Editing a nanobody against a ferredoxin domain

The target was a (2Fe-2S) ferredoxin domain-containing protein from Bacillota: MLVIKVCVGSSCHLRGAYGVINKIKDLLAKKELEGKVKLEACFCQNNCHEAVNITVGDEVVSGVTPDNVVQRLAVYLQEIE

The starting nanobody (VHH) had this sequence: QVQLVESGGGLVQAGGSLRLSCAASGYTDGIEVLGWFRQAPGKEREGVAAMLIQIEFLLYADSVKGRFTISRDKGKNTVYLQMDSLKPEDTATYYCAALVKIEGGKKYMQWGQGTQVTVSS

Predicted structure:
């Protein structure tokens, strides 16, 4: 089971986090991966950044935006399809 | 243009429960996220729980997961925070917050005035 976790450090990250989570949910549904990939999110005590940080399994993926998340995740999802 | 009114705070013994309510009014069509933040004296405001309205996705702080539950009245812009197994560390002013999308795709955070939750041992 691959876990994708979206970290939301503060209220200023909510703008990006909404879009990122929405795009990931749509992507997992489109690829029929909801049984193989768990999407989680939490509030964490991180510094405020312009972009969302996520983890995919044990790897940190920084600088994720709604515009790039599908491409940034492609390599991980291809490995489990 | 969005008004947020919190209620339900108070004093409670450790291990007890409280239910907070947040009613949104005014221009509510643009609300993308409704949720709760809290701030204890001398600490930074931190996220507690939130609901991404259109995609019905929930998020929680790790420190409250399993103890707090965010929920929403269907068809209304009211969210609730059920707080169970309360600890003294949960003592804070709790703020309802909304992420609102307006004309031109711009977004802003609207905040309520806050409600005090005090958990004594």
């Amino acid at each position: 089971m691959l876990v994708i976790k979206v970290c939301v450090g503060s209220s200023c990250h909510l703008r990006g986090a909404y879009g990122v989570i929405n795009k990931i949910k749509d992507l997992l549904a489109k690829k029929e991966l909801e049984g193989k990939v768990k999407l989680e999110a939490c509030f964490c005590q991180n510094n405020c950044h312009e972009a969302v940080n996520i983890t995919v399994g044990d790897e940190v993926v920084s600088g994720v935006t709604p515009d790039n998340v599908v491409q940034r995740l492609a390599v991980y999802l291809q490995e489990i399809e | 243009q969005v008004q947020l009114v919190e209620s339900g705070g108070g004093l409670v013994q450790a291990g007890g429960s409280l239910r907070l309510s947040c009613a949104a009014s005014g221009y509510t069509d643009g609300i993308e996220v409704l949720g709760w933040f809290r701030q204890a004296p001398g600490k930074e405001r931190e996220g507690v729980a939130a609901m991404l309205i259109q995609i019905e996705f929930l998020l929680y702080a790790d420190s409250v997961k399993g103890r707090f539950t965010i929920s929403r009245d269907k068809g209304k812009n009211t969210v609730y925070l059920q707080m169970d197994s309360l600890k003294p560390e949960d003592t804070a002013t709790y703020y309802c917050a909304a992420l609102v999308k307006i004309e031109g795709g711009k977004k802003y955070m609207q905040w309520g005035q806050g409600t005090q939750v005090t958990v004594s041992s």

The site combined the target's helical residues Leu14, Arg15, Tyr18, Ile21, Asn22 and Lys25 with strand residues Lys5, Val8 and Leu39 through Phe43, plus nearby loops. The nanobody met it with all three CDR loops and part of its framework. Numbering runs sequentially along each chain and follows no antibody scheme.

All structures and binding effects here were computed, and none was tested by experiment. Each trial edited the best design so far, called the parent, and was compared with it. Edits always refer to the binder.

Trial 1. V33K/Q54H/K107D changed all three CDRs. Val33 had rested against the target's Tyr18, Gln54 had grazed the same ring, and Lys107 had lain along the target's Arg15. The variant was predicted to bind worse and was dropped. It could not be placed reliably on the target, so its contacts were unknown. A charged lysine may have been a poor substitute for valine beside an aromatic ring, though any of the edits could have contributed.

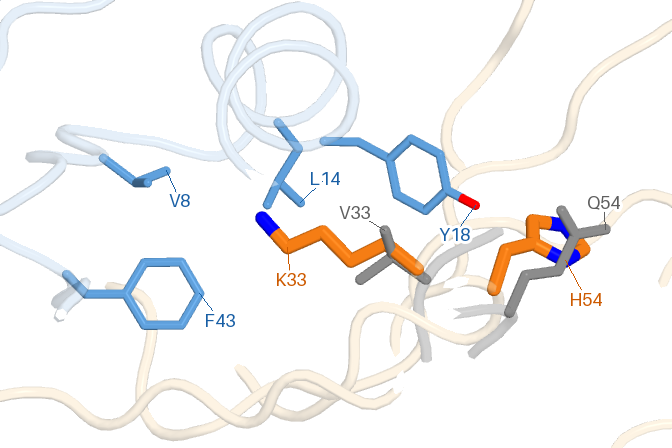
V33K/Q54H near the target's Leu14, Tyr18 and Phe43, with the variant overlaid on the parent's pose, old side chains gray, new ones orange and target residues blue. Only one of the repeated predictions is pictured each time, with dashes for its possible hydrogen bonds; a bond that most other predictions lack is treated as absent in the text.

Trial 2. A50M/F57Y enlarged two CDR2 side chains. Ala50 had touched the target's Phe43, while Phe57 had spanned its Ile21, Leu39, Glu40 and Ala41. I'd call the pair a predicted loss for binding, and the parent stayed. No dependable pose emerged. Methionine may have needed more room than alanine's place offered, or the tyrosine hydroxyl may have sat badly on a mostly nonpolar patch.

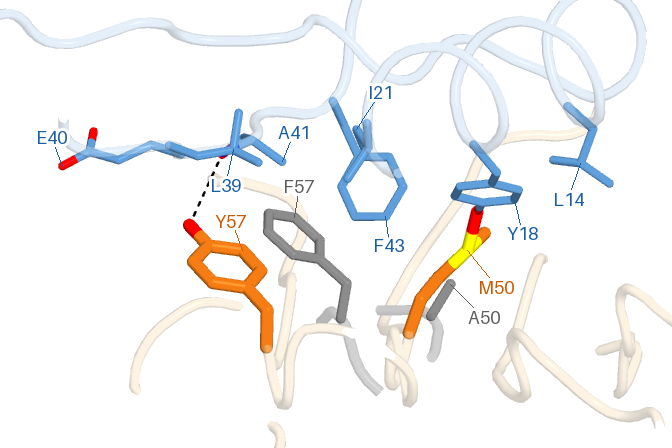
A50M/F57Y with the target's Ile21, Leu39, Glu40, Ala41 and Phe43.

Trial 3. A50L/L52Q replaced Ala50, next to the target's Phe43, and Leu52, which had leaned on the target's Tyr18 and Ile21. The pair seemed to hurt predicted binding and was set aside. The binding pose was again uncertain. Crowding at position 50 was plausible, as was the cost of putting a polar amide where leucine had covered hydrophobic surface.

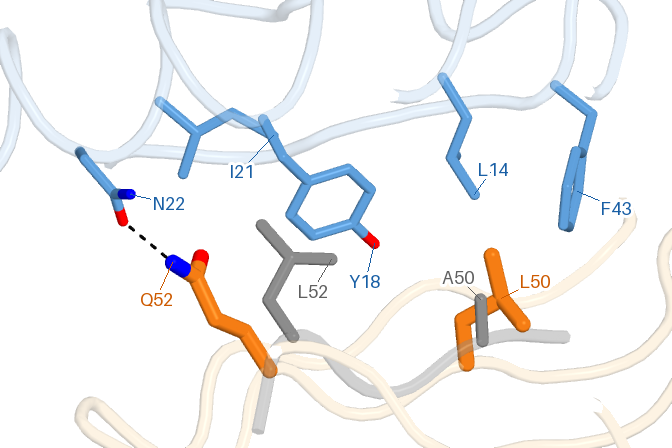
A50L/L52Q with the target's Leu14, Tyr18, Ile21 and Phe43.

Trial 4. E32Q/I55D removed a charge from CDR1 and added one to CDR2. Glu32 had lain against the target's Tyr18. Ile55 had touched the target's Asn22 and made a backbone hydrogen bond to its Lys25. The modeled hold on the target became tighter, and this variant became the parent. Gln32 stayed on Tyr18, Asp55 formed a salt bridge with Lys25, and the binder's Leu99 also reached Tyr18. The new charge pair was an appealing explanation, but neither edit was tried alone.

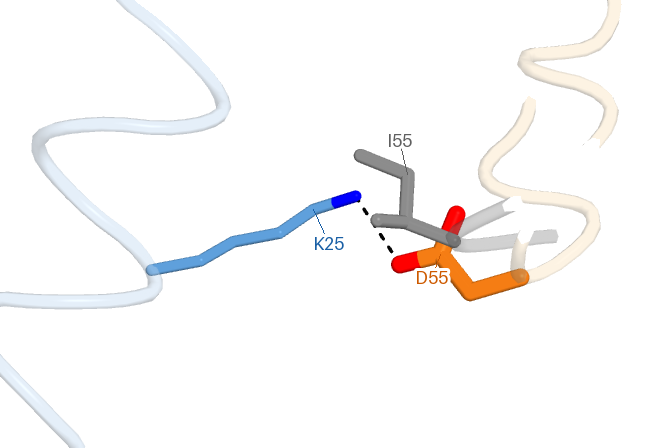
I55D beside the target's Lys25, with the earlier binder overlaid on the variant's pose.

Trial 5. A50S/L58M/K107R made fairly conservative swaps. Ala50 had contacted the target's Phe43, Leu58 had brushed its Ala41, and Lys107 had lain along its Arg15 with a backbone hydrogen bond. This variant was dropped, as it was expected to bind worse. Ser50 and Met58 kept the old contacts, but Arg107 lost Arg15 and only skimmed Tyr18. The binder's Met109 gained the target's His13, while its Phe37 left Ser11 and Phe43 and its Phe57 left Lys25. Two arginines may have been awkward neighbors, although the scattered losses suggested a broader shift.

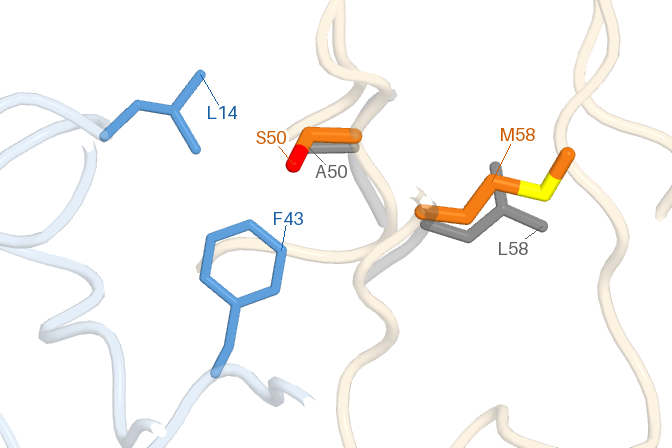
A50S/L58M near the target's Leu14 and Phe43.

Trial 6. K107Q/Y108P altered neighbors in CDR3. Lys107 had both rested on the target's Arg15 and bonded to it through the backbone, whereas Tyr108 had made only slight contact with it. I'd call this pair a predicted gain for binding, and it was carried forward. Gln107 and Pro108 reproduced the old contacts, so the contacts did not explain the result. Glutamine may have eased repulsion from Arg15 without adding a charge of its own, or proline may have steadied the loop.

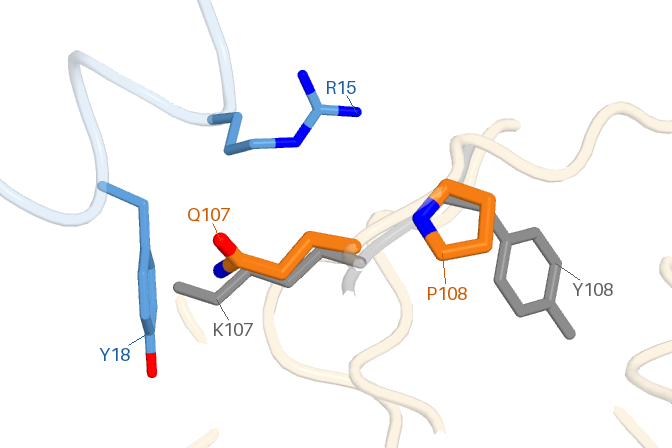
K107Q/Y108P with the target's Arg15 and Tyr18.

Trial 7. L59F/L99E changed two leucines. Leu59 had nestled among the target's Val8, Ala41, Cys42 and Phe43, and Leu99 had covered its Arg15 and Tyr18. The pair seemed to hurt binding badly in the predictions, so the parent remained. Phe59 kept all of leucine's partners, but Glu99 touched Leu14 instead of its former neighbors and made no salt bridge with Arg15. The binder's Gln107 lost its hydrogen bond to Arg15, and its Phe37 and Trp111 came away from Ser11. An unpaired charge against nonpolar surface was the likelier culprit.

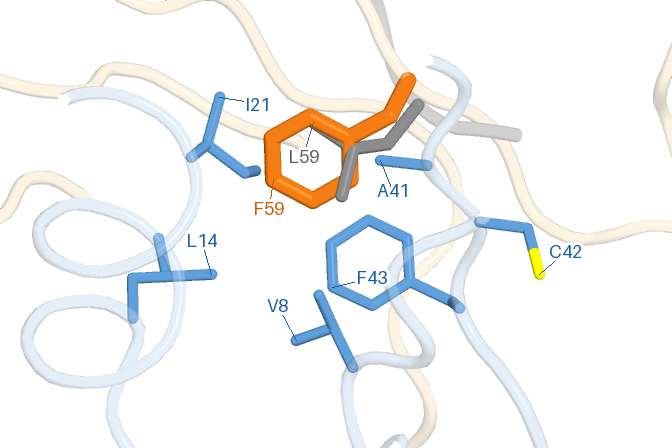
L59F among the target's Val8, Ala41, Cys42 and Phe43.

Trial 8. Q32Y/L59F put aromatic rings in place of Gln32, on the target's Tyr18, and Leu59, on its Val8 and Ala41 through Phe43. The computed hold was neither tighter nor looser, and the parent was retained. Tyr32 kept Tyr18 and added a hydrogen bond to Arg15, Phe59 added Leu14, and the binder's Met109 reached Ser11. However, the binder's Leu99 left Tyr18 and its Gln107 no longer lay against Arg15, so gains and losses may have canceled. Since L59F was tolerated here, L99E looked more responsible for trial 7.

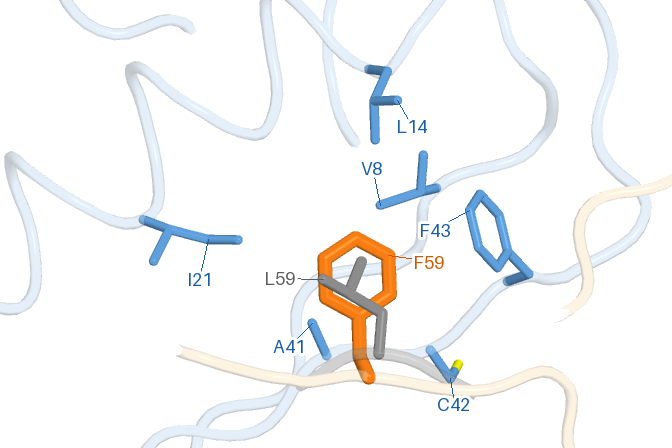
L59F with the target's Val8, Leu14, Ala41, Cys42 and Phe43.

Trial 9. V33I/K106E/M109I combined two hydrophobic swaps with a charge reversal. Val33 had touched the target's Leu14 and Tyr18, Met109 had touched its Leu14, and Lys106 had no lasting target contact. The variant was a keeper, predicted to bind better, and it became the parent. Ile33 contacted only Tyr18, Ile109 stayed on Leu14, and Glu106 just reached Arg15, while the binder's Gln107 stopped resting against that arginine. These contacts offered no clear explanation. A negative charge near Arg15 may have helped from a distance, or the isoleucines may have fitted more snugly.

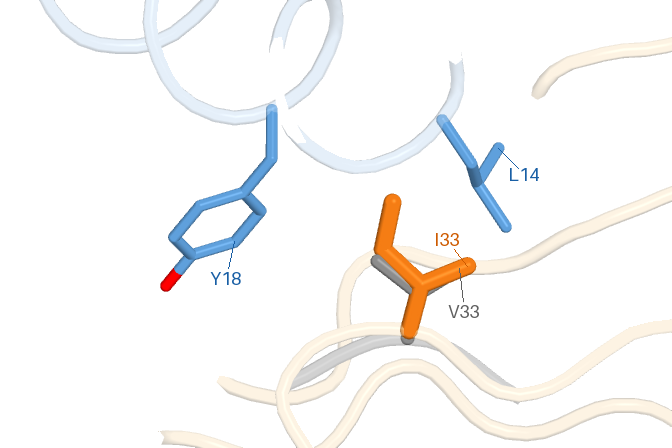
V33I beside the target's Leu14 and Tyr18.

Trial 10. Q32V/F57W replaced Gln32, on the target's Tyr18, and Phe57, which by then covered the target's Ile21, Lys25, Leu39, Glu40 and Ala41. I'd call this a large predicted loss for binding, and it went no further. Val32 still met Tyr18. Trp57 kept Ile21, Lys25 and Leu39 but lost Glu40 and Ala41, and the binder's Leu59 lost Cys42. The larger ring probably could not settle against the target's strand as phenylalanine had.

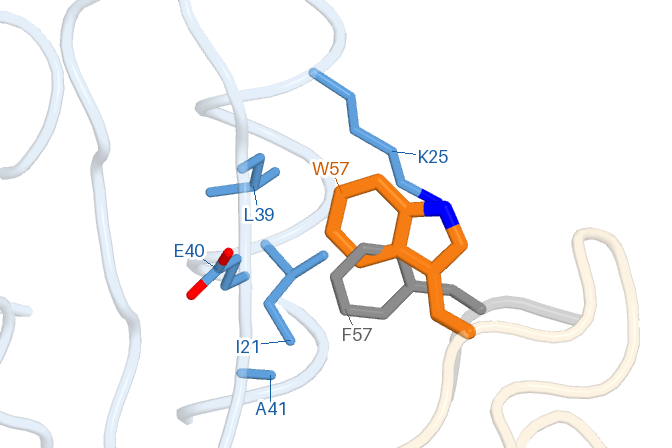
F57W with the target's Ile21, Lys25, Leu39, Glu40 and Ala41.

Trial 11. Q32Y/F57I revisited the same residues, Gln32 on the target's Tyr18 and Phe57 between its helix and strand. The pair seemed to weaken predicted binding greatly and was discarded. Tyr32 again touched Tyr18 and hydrogen-bonded to Arg15, and the binder's Glu106 gained a salt bridge to Arg15. Yet Ile57 only grazed Ile21, Lys25 and Ala41, while the binder's Leu99 left Tyr18 and its Ile109 left Leu14. Q32Y had been tolerated in trial 8, so suspicion fell on isoleucine, which likely lacked the reach of a flat ring.

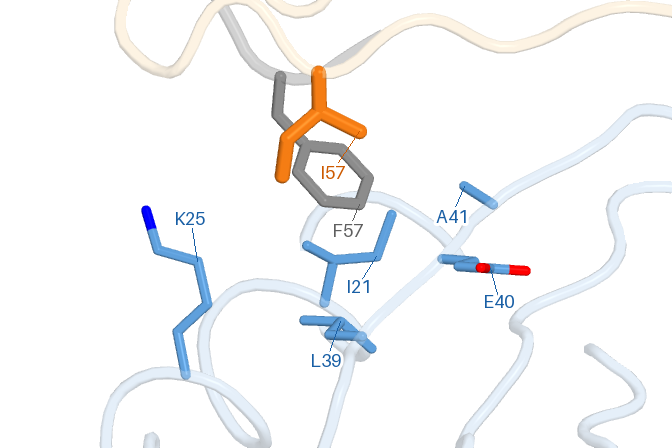
F57I with the target's Ile21, Lys25, Leu39, Glu40 and Ala41.

Trial 12. Q32I/V100E changed Gln32, against the target's Tyr18, and Val100, whose backbone had hydrogen-bonded to the target's Arg15. The modeled grip stayed about the same, and the parent was kept. Ile32 and Glu100 preserved both interactions, although the binder's Leu99 slipped off Tyr18. A backbone bond can survive a change of side chain, which may explain the tolerance at position 100. Glu100 formed no salt bridge.

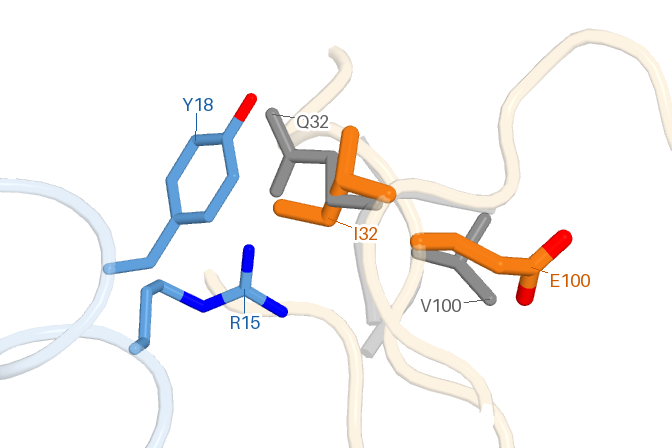
Q32I/V100E with the target's Arg15 and Tyr18.

Trial 13. L58F/L59P edited adjacent CDR2 residues. Leu58 had lightly touched the target's Ala41, and Leu59 had sat among its Val8, Ala41, Cys42 and Phe43. The variant was expected to bind far worse and was dropped. Phe58 made no persistent contact, while Pro59 kept leucine's partners. The binder's Leu52 lost Tyr18 and Ile21, and its Phe37 gave up Phe43 while gaining Ser10. Proline restricts the backbone and lacks an amide hydrogen, so it may have distorted this strand and displaced residues farther away.

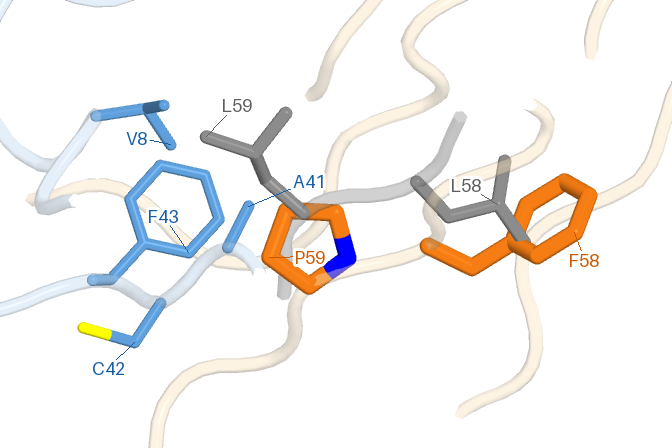
L58F/L59P with the target's Val8, Ala41, Cys42 and Phe43.

Trial 14. I102Y/I109P replaced two CDR3 isoleucines. Ile102 had lain along the target's Arg15, and Ile109 against its Leu14. I'd call the pair neutral for predicted binding, which left the parent in place. Tyr102 had only a glancing contact with Arg15, and Pro109 still met Leu14. Position 109 appeared to accept several nonpolar shapes, and close packing at 102 seemed dispensable.

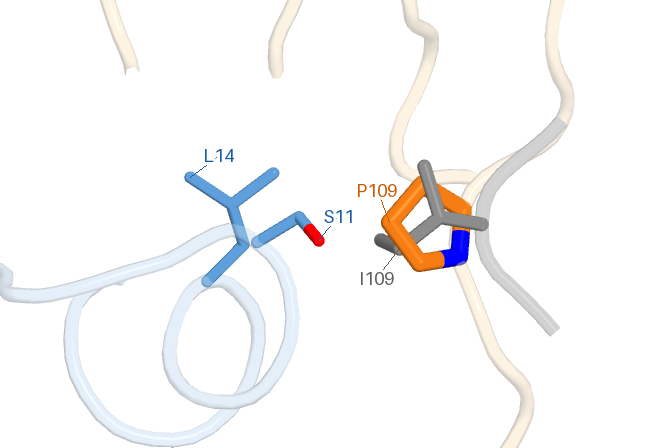
I109P near the target's Ser11 and Leu14.

Trial 15. A50L/L59F/L99Q changed Ala50, on the target's Phe43, Leu59, on its Val8 and Ala41 through Phe43, and Leu99, on its Arg15 and Tyr18. The combination seemed to hurt computed binding severely and was not kept. The modeling did not settle on a trustworthy pose. Given the earlier tolerance of L59F, bulk at 50 and polarity at 99 were the stronger suspects, though two enlarged side chains might also have competed for space beside Phe43.

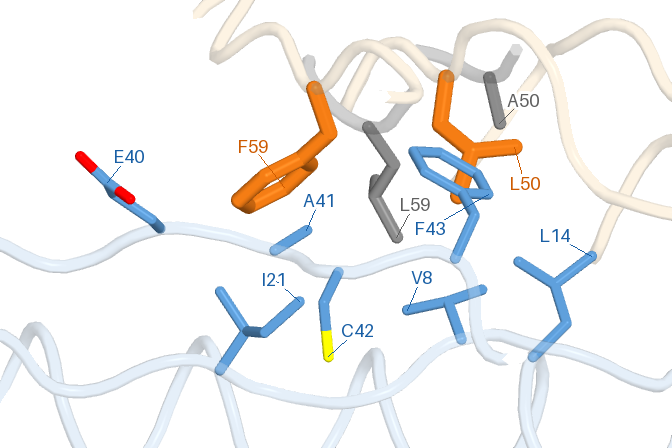
A50L/L59F with the target's Val8, Leu14, Ala41, Cys42 and Phe43.

Trial 16. A50R/L52P replaced Ala50, beside the target's Phe43, and Leu52, against its Tyr18 and Ile21. The predicted hold was much looser, and the parent stood. No convincing placement was found, as with every other variant that put a large residue at position 50. Arginine would have brought both bulk and charge to a nonpolar spot, and proline could have bent CDR2 while removing leucine's packing.

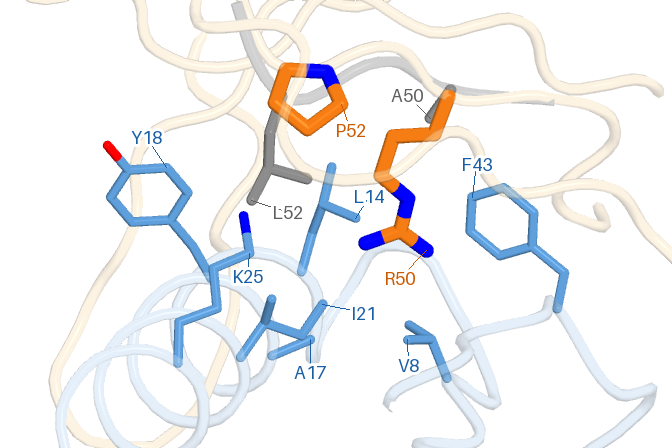
A50R/L52P near the target's Tyr18, Ile21 and Phe43, with the variant overlaid on the parent's pose.

The best design overall came from trial 9 and included the edits of trials 4 and 6, giving E32Q/V33I/I55D/K106E/K107Q/Y108P/M109I. It was predicted to bind far better than the start, with moderate confidence in the modeled interface.

Its sequence was: QVQLVESGGGLVQAGGSLRLSCAASGYTDGIQILGWFRQAPGKEREGVAAMLIQDEFLLYADSVKGRFTISRDKGKNTVYLQMDSLKPEDTATYYCAALVKIEGGEQPIQWGQGTQVTVSS

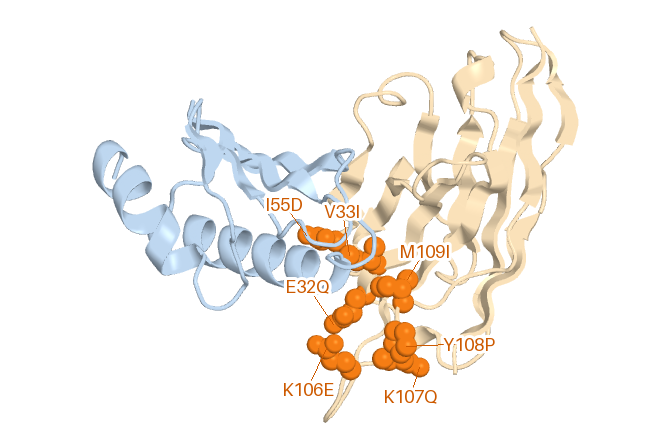
The whole final complex, with the target pale blue, the binder pale orange and side chains that differ from the start as orange spheres.

Because edits always came in groups, the preferences at single positions remained inferences. The predictions favored a hydrophobic center on the binder: a small Ala50 against the target's Phe43, Leu52 on Tyr18 and Ile21, Phe57 bridging helix and strand, and leucine, or perhaps phenylalanine, at 59. Nonpolar residues at 33, 99 and 109 covered the target's Leu14, Arg15 and Tyr18 between them, while positions 32, 100 and 102 were more forgiving. The unedited framework supplied packing from Phe37 and Trp111, hydrogen bonds from Glu46 to the target's Gln45 and from the Tyr60 backbone to that of Phe43, and a salt bridge from Asp62 to the target's Lys5.

Around that center, the predictions favored an acidic residue at 55 facing the target's Lys25, and fewer positive charges near its Arg15, as with Glu106 and Gln107 alongside Pro108. They argued against bulk at 50, polar or charged replacements at 33, 52 and 99, proline at 52 or 59, and trading Phe57 for either a larger or a smaller side chain.